Engineer: The target is a bacterial 4a-hydroxytetrahydrobiopterin dehydratase: MTDEQITEQLSQLPGWQREKDAITKTFRFSTYMDGIRFVQQVAEQAEKLNHHPDLHIGYCVVTVSSTTHDSGGITYKDFTLARQIETRKRLMTGTDGESLTPSNWGQSPWSK

The starting nanobody, numbered sequentially like the target, is: DVQLVESGGGLVQAGGSLRLSCAASGFTISNAYLYWGRQAPGKGREWVSFIDGFLGPTAYASSVKGRFTISRDNAKNTLYLQMNNLKPEDTALYYCAKEEVKGGQEYFSWGQGTQVTVSS

The two are predicted to dock like this:
Amino acid sequence: MTDEQITEQLSQLPGWQREKDAITKTFRFSTYMDGIRFVQQVAEQAEKLNHHPDLHIGYCVVTVSSTTHDSGGITYKDFTLARQIETRKRLMTGTDGESLTPSNWGQSPWSK
Amino acid sequence: DVQLVESGGGLVQAGGSLRLSCAASGFTISNAYLYWGRQAPGKGREWVSFIDGFLGPTAYASSVKGRFTISRDNAKNTLYLQMNNLKPEDTALYYCAKEEVKGGQEYFSWGQGTQVTVSS
Repeated sequence: MTDEQITEQLSQLPGWQREKDAITKTFRFSTYMDGIRFVQQVAEQAEKLNHHPDLHIGYCVVTVSSTTHDSGGITYKDFTLARQIETRKRLMTGTDGESLTPSNWGQSPWSK
Repeated sequence: DVQLVESGGGLVQAGGSLRLSCAASGFTISNAYLYWGRQAPGKGREWVSFIDGFLGPTAYASSVKGRFTISRDNAKNTLYLQMNNLKPEDTALYYCAKEEVKGGQEYFSWGQGTQVTVSS
């Protein structure tokens, strides 16, 4: 992918950034176990897509990093995985039985 | 300019149904994450329902699951919330929201809301 193509795709994905030849995002959770369940959801999507990210698991945080090793850089496969991860996170139910919505729910100003 | 305009609220008896609409302009709903939320008197904003405008999946708060259905009409650029078996505790200002991505941060554009009042 060209640098322009990568920039365009990143503009549509909340919190994803380019780091060298990968796209990366850190996800934060209210409990450690919500982060672990998120990792399991990511792994299931990676298996379905046959495209696997690197995962860093910290306390109540998970960093996802995706690249396409066969191509030596970022491809549309990385963005397809990132979009699926974003959708799956929003579909997840947290430890308290509530969906894992974005952390800033109810606090955003109107866009004009 | 992003605008969201809700309609379809009103007064309804417990057990009744309402369908809310959210007319969107300034963006295409098939390229957005979209939500219904509500705010009852004296309470904070409560998440109600979600639809992935890109891929289609939906999710619901446990308090409304099985009773409420989020849907959309892409040709009309309009989001819907079908509310069945309404209860007095569903009384609230209902609004739709669009997730925004700016500078790598998530935040929301909100509509002004439509009032739903459920009488016992």

Analyst: Nothing here is measured; every structure and every effect on binding is a model's prediction.

Engineer: With threonine in place of Asp52 in the binder's CDR2, does the variant still hold onto the target as well as before?

Analyst: No, it is predicted to hold on far less well. Asp52 rests against target Thr87 and hydrogen-bonds to it, whereas the variant has no reliable pose. Threonine, neutral and branched near the backbone, probably cannot stand in for the carboxylate.

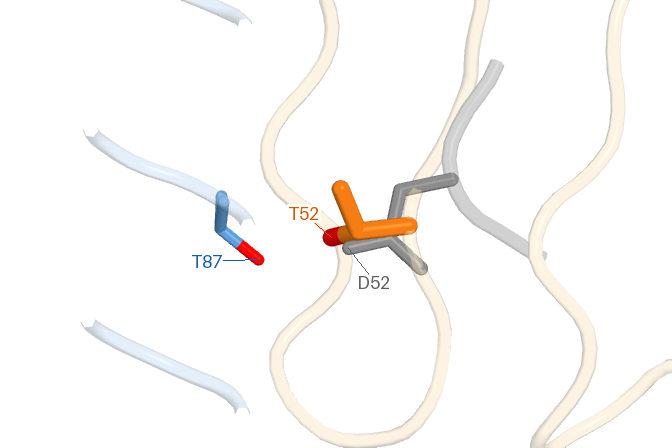
Threonine in place of Asp52 near target Thr87, with the old side chain gray, the new one orange and the target's residues blue. These views use one predicted model apiece and draw its polar contacts as dashes; the text counts only contacts that most of the models share.

Engineer: What do glycine in place of Asp52 and, in CDR3, aspartate in place of both Glu100 and Gly104 do to affinity?

Analyst: They reduce predicted affinity sharply, leaving no trustworthy pose. Binder Glu100 has no steady contact and Gly104 only grazes target Gly15. Losing Asp52's bond to target Thr87 is therefore a plausible cause, though it isn't isolated here.

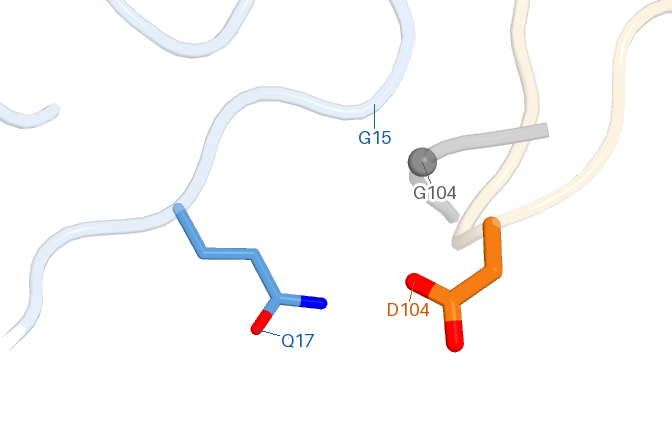
Aspartate in place of Gly104, laid onto the baseline pose near target Gly15 and Gln17.

Engineer: Is binding diminished with aspartate in place of Glu99 in CDR3?

Analyst: No, predicted binding is about the same. The shorter acid keeps the salt bridge to target Arg90 and touches target Pro14. Elsewhere, binder Tyr33 and Glu106 lose polar contacts without evident net cost. The starting design remains the baseline.

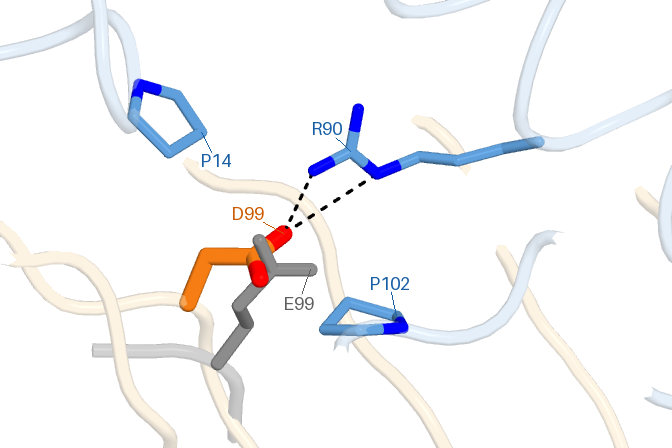
Aspartate in place of Glu99, with target Pro14, Arg90 and Pro102.

Engineer: Take tryptophan in place of Tyr35, valine in place of Thr58 and valine in place of Glu106, one in each CDR. Does that variant hold on as well?

Analyst: Yes, and better in the prediction, so it becomes the baseline. Trp35 keeps tyrosine's packing against target Pro102 and Trp105 and also reaches target Arg90 and Thr101. Val106 retains contact with target Pro14, Pro102 and Asn104, giving up a salt bridge to target Arg90 but removing a like charge beside target Glu86. Binder position 58 only skims target Leu91 either way, while binder Tyr33 gains hydrogen bonds to the target's backbone. No single substitution can take the credit.

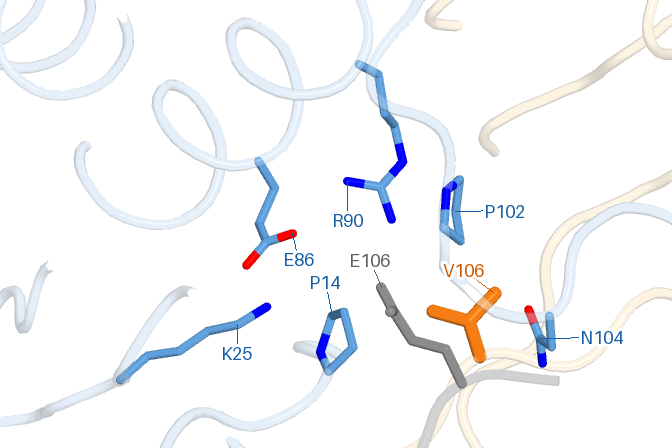
Valine in place of Glu106, with target Pro14, Glu86, Arg90, Pro102 and Asn104.

Engineer: What does serine in place of Tyr33 in CDR1 do to affinity?

Analyst: It greatly reduces predicted affinity, and no convincing pose emerges. Tyr33 lies along a target helix against Arg83, Glu86 and Arg90, hydrogen-bonding to that helix's backbone at Arg83 and Thr87 and to the Thr87 side chain. Serine keeps a hydroxyl but presumably lacks the ring's reach and surface.

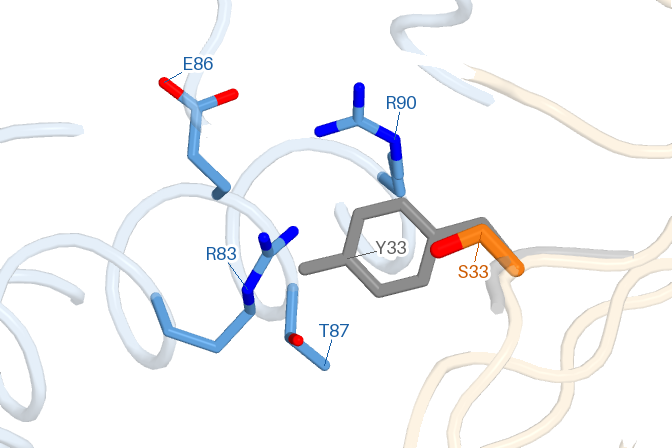
Serine in place of Tyr33, laid onto the baseline pose beside target Arg83, Glu86, Thr87 and Arg90.

Engineer: Is binding diminished with threonine in place of the binder's Val106?

Analyst: Yes, severely in the model, with no dependable pose. Valine packs against target Pro14 and Pro102 while its backbone bonds to target Asn104. Threonine has a similar shape, so its hydroxyl may be poorly accommodated beside the proline rings.

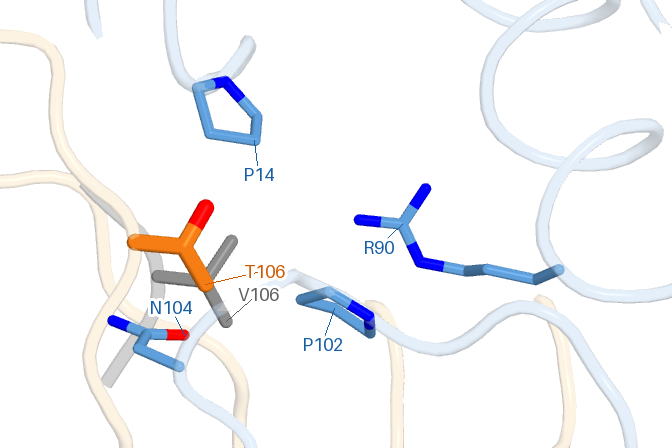
Threonine in place of Val106, with target Pro14, Arg90, Pro102 and Asn104.

Engineer: Does the binder hold on as well with glutamine in place of Tyr33 and leucine in place of Phe54 in CDR2?

Analyst: No, its predicted hold is far weaker and its placement uncertain. Both original rings lie against target Arg83. Flexible glutamine can hydrogen-bond but probably cannot reproduce tyrosine's broad packing, although this pair doesn't separate the two effects.

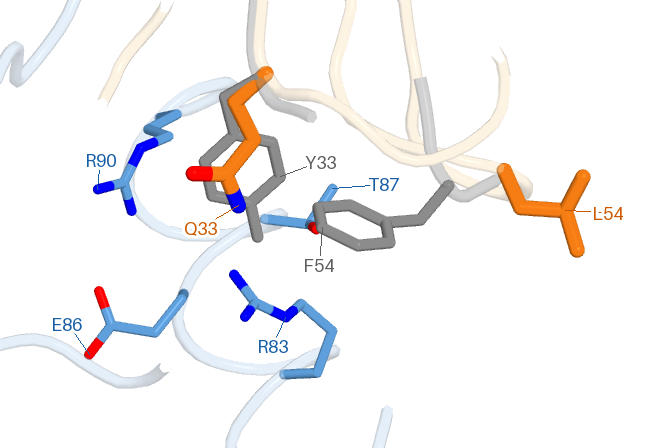
Glutamine in place of Tyr33 and leucine in place of Phe54, laid onto the baseline pose near target Arg83, Glu86, Thr87 and Arg90.

Engineer: What happens to affinity with histidine in place of Ala59 in CDR2 and glutamine in place of Tyr107 in CDR3?

Analyst: Predicted affinity falls steeply, with no credible pose. Ala59 only brushes target Leu91, and Tyr107 target Asn104, so lost contacts explain little. The larger histidine might crowd the interface, but that is conjecture.

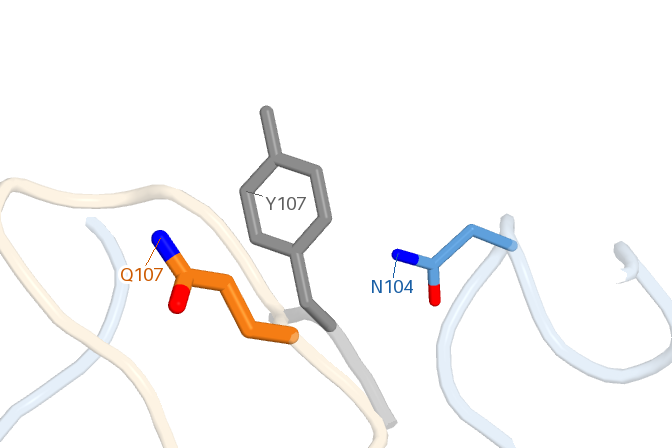
Glutamine in place of Tyr107, laid onto the baseline pose near target Asn104.

Engineer: Is binding diminished with just alanine in place of the binder's Tyr107?

Analyst: No, predicted binding is enhanced, and this becomes the baseline. Alanine, like tyrosine, hardly meets target Asn104. The new contacts are in the framework, where binder Tyr95 meets target Trp110 and the binder's own Trp110 meets target Ser108. Removing the ring may let the framework settle against that target loop.

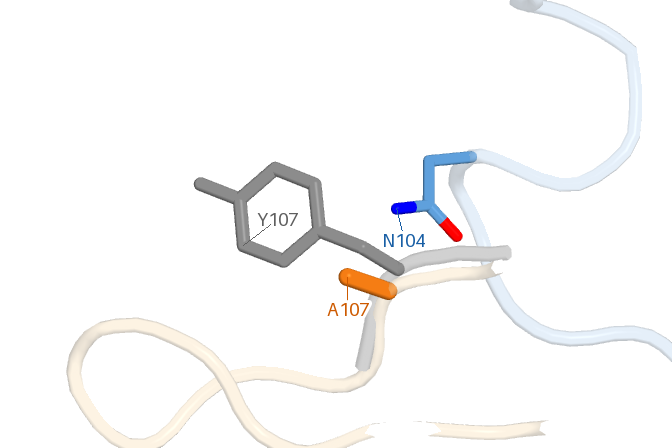
Alanine in place of Tyr107, with target Asn104.

Engineer: Does the binder hold on as well with glutamate back in place of Val106?

Analyst: No, it is expected to hold on less well. Glutamate touches target Pro102 but loses target Pro14 and the backbone bond to target Asn104. Binder Trp35 also slips off target Pro102. Compact, nonpolar valine seems the better fit here.

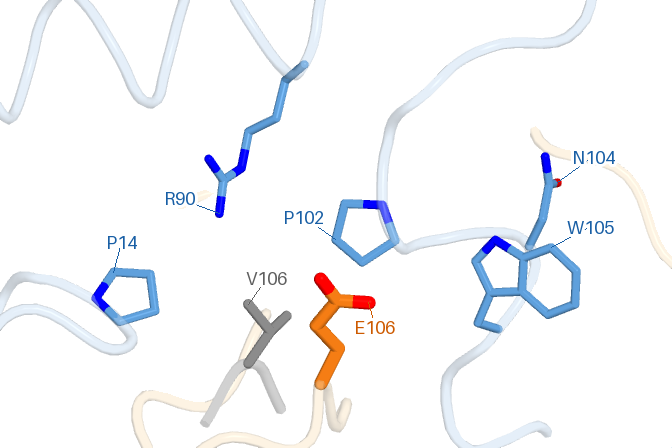
Glutamate in place of Val106, with target Pro14, Arg90, Pro102 and Asn104.

Engineer: What does glutamate in place of Val106 do to affinity alongside asparagine in place of Gly103, also in CDR3?

Analyst: The pair leaves predicted affinity about level, and the baseline stays. This time Glu106 touches target Pro14 and Pro102 and forms a salt bridge with target Arg90, despite the like charge of target Glu86 nearby. Neither glycine nor asparagine at 103 makes steady contact, so the compensation may come through loop shape.

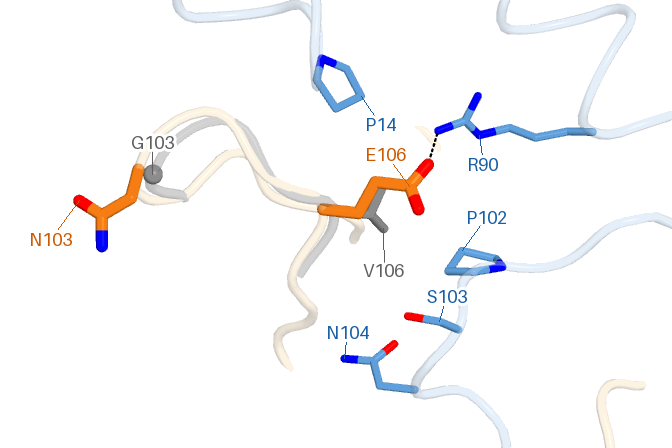
Glutamate in place of Val106 and asparagine in place of Gly103, with target Pro14, Arg90, Pro102 and Asn104.

Engineer: Is binding diminished with isoleucine in place of the binder's Tyr33?

Analyst: Yes, modelled binding is greatly diminished, with no settled pose. Isoleucine offers neither a flat ring nor a hydroxyl for the bonds to target Arg83 and Thr87. Hydrophobic bulk alone appears insufficient.

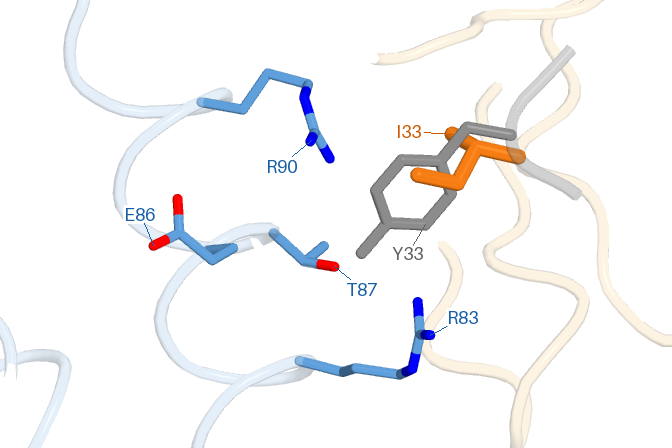
Isoleucine in place of Tyr33, with target Arg83, Glu86, Thr87 and Arg90.

Engineer: With tyrosine in place of Trp35 and glutamate in place of Val106, does the binder hold on as well?

Analyst: No, far less well by prediction. Tyr35 keeps target Trp105 but loses target Arg90 and Pro102. Glu106 keeps the backbone bond to target Asn104 but leaves both prolines. Binder Tyr33 loses its bonds to target Thr87 and the helix backbone, though it gains one to target Arg83. The drop exceeds that for glutamate alone, suggesting tryptophan cushions that substitution.

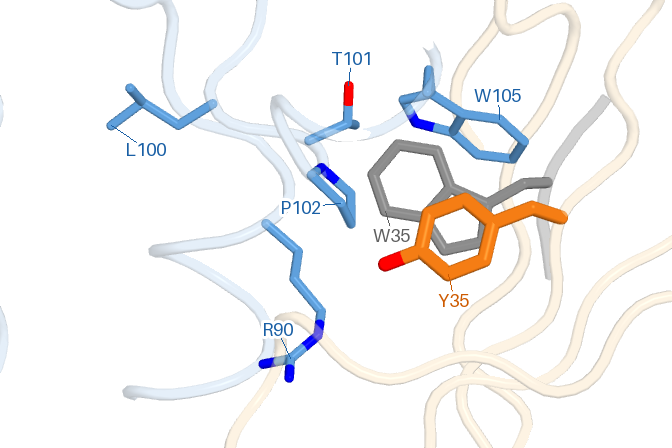
Tyrosine in place of Trp35, with target Arg90, Thr101, Pro102 and Trp105.

Engineer: What do tyrosine in place of Trp35 and threonine in place of Val101 in CDR3 do to affinity?

Analyst: They cut computed affinity heavily, and no pose is reliable. Val101 packs against target Gln12, Leu13 and Pro14, where a hydroxyl may be unwelcome. The smaller ring at binder position 35 could contribute too.

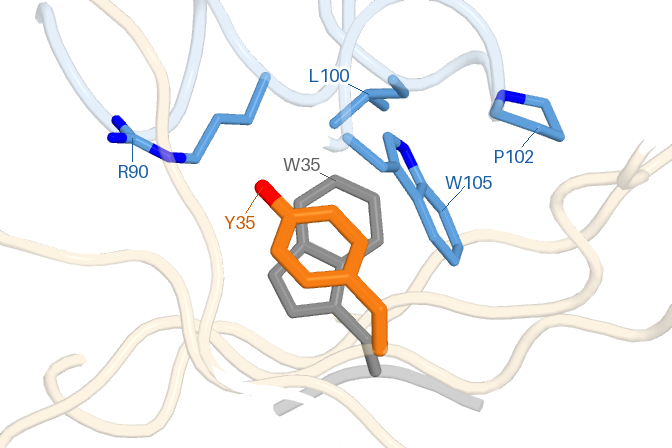
Tyrosine in place of Trp35, with target Arg90, Leu100, Pro102 and Trp105.

Engineer: Is binding diminished when the binder has alanine in place of Val101 and threonine in place of Val106?

Analyst: Yes, drastically in the prediction, which cannot place the binder with confidence. Both valines contact target Pro14, and both substitutions remove nonpolar surface. Threonine at 106 is already very damaging alone, so alanine's share is unknown.

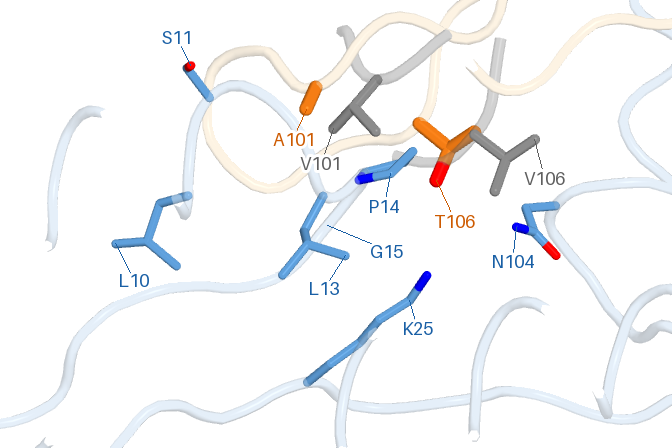
Alanine in place of Val101 and threonine in place of Val106, with target Leu13, Pro14 and Asn104.

Engineer: Does the binder hold on as well with tyrosine in place of Trp35 and leucine in place of Phe54?

Analyst: Yes, and even better in the model, making this the baseline. Tyr35 retains only target Trp105, while Leu54 packs against target Arg83 as phenylalanine does. That arginine gains a salt bridge from binder Asp52 and a hydrogen bond from binder Tyr33, though binder Trp110 loses target Ser108. Leucine may give the arginine room to meet these partners, but neither substitution appears alone.

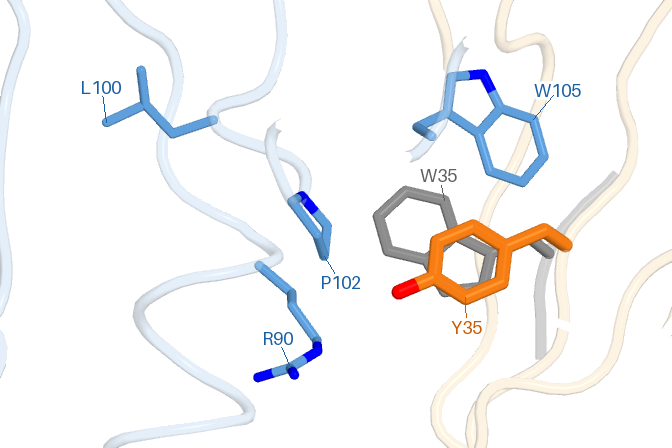
Tyrosine in place of Trp35, with target Arg90, Leu100, Pro102 and Trp105.

Engineer: What happens to affinity with valine in place of Leu54, tryptophan in place of Val58 and leucine in place of Val106 on the binder?

Analyst: Predicted affinity drops greatly, with no convincing pose. Valine might fall short of target Arg83, tryptophan adds bulk where Val58 only grazes target Leu91, and leucine could crowd target Pro14. Their effects can't be separated.

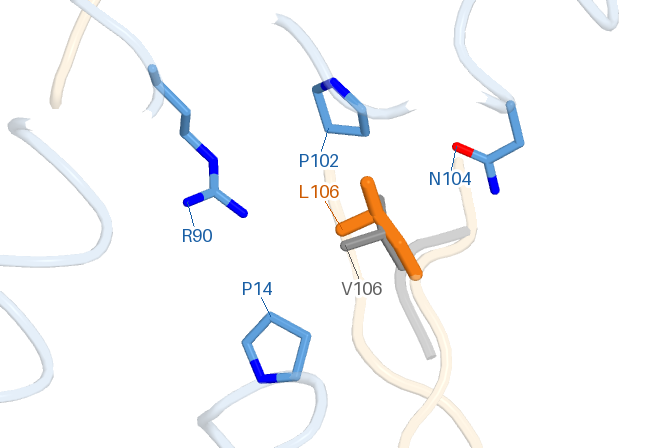
Leucine in place of Val106, laid onto the baseline pose near target Pro14, Arg90, Pro102 and Asn104.

Engineer: Is binding diminished with asparagine in place of the binder's Tyr33?

Analyst: Yes, predicted binding is far weaker and the pose unresolved. The short amide probably cannot span the target helix from Arg83 to Arg90 as tyrosine does.

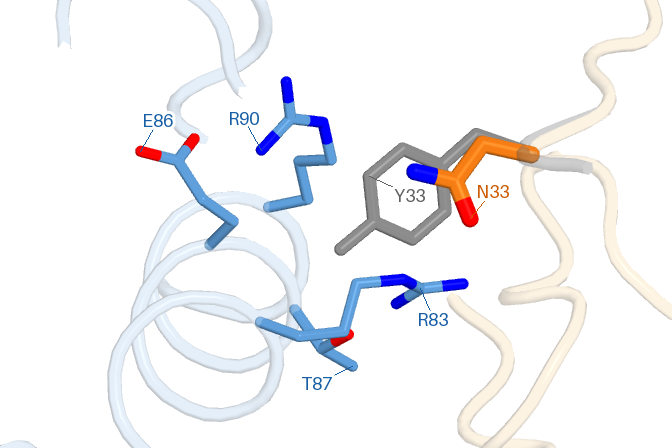
Asparagine in place of Tyr33, laid onto the baseline pose beside target Arg83, Glu86, Thr87 and Arg90.

Engineer: Does the binder hold on as well with lysine in place of Glu99?

Analyst: No, its expected hold is much poorer, with no trustworthy pose. Lysine replaces the salt-bridge partner of target Arg90 with a like charge. Since aspartate is tolerated, negative charge seems to matter more than length.

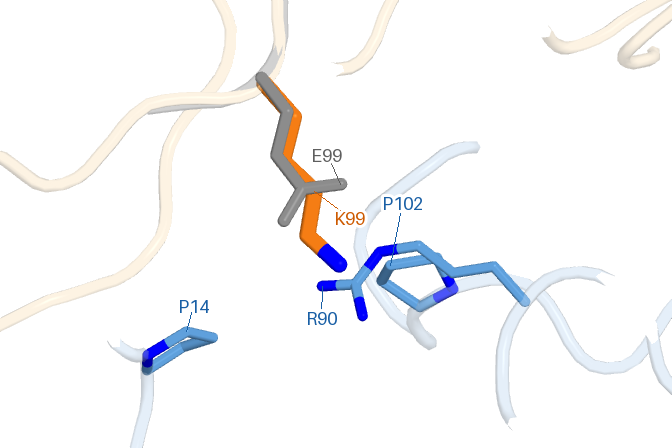
Lysine in place of Glu99, laid onto the baseline pose near target Pro14, Arg90 and Pro102.

Engineer: Which design is best overall?

Analyst: The one carrying leucine in place of Phe54, valine in place of Thr58, valine in place of Glu106 and alanine in place of Tyr107, with Tyr35 restored. It is predicted to bind far better than the start, with moderate confidence in its interface.

Its sequence is: DVQLVESGGGLVQAGGSLRLSCAASGFTISNAYLYWGRQAPGKGREWVSFIDGLLGPVAYASSVKGRFTISRDNAKNTLYLQMNNLKPEDTALYYCAKEEVKGGQVAFSWGQGTQVTVSS

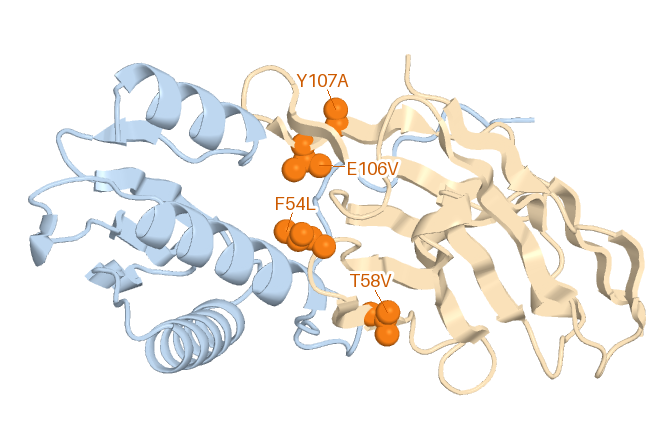
The whole final complex, with the target pale blue, the binder pale orange and side chains that differ from the start as orange spheres.

Engineer: What does this target want from a binder?

Analyst: Along the target helix bearing Arg83, Thr87 and Arg90, the predictions favor tyrosine at binder position 33 for combined packing and hydrogen bonding, aspartate at 52 and an acid at 99. Around target Pro14 they favor compact nonpolar side chains: valine at 106 and, less certainly, at 101. They also prefer alanine to tyrosine at 107, and favor Leu54 paired with Tyr35. Binder Trp47, Phe108 and Trp110 join Tyr35 around target Trp105, although no variant probes those three.

The predictions argue against replacing binder Tyr33 or Asp52, a positive charge at 99, and threonine at 106. Glutamate at 106 keeps pace with valine only alongside Asn103.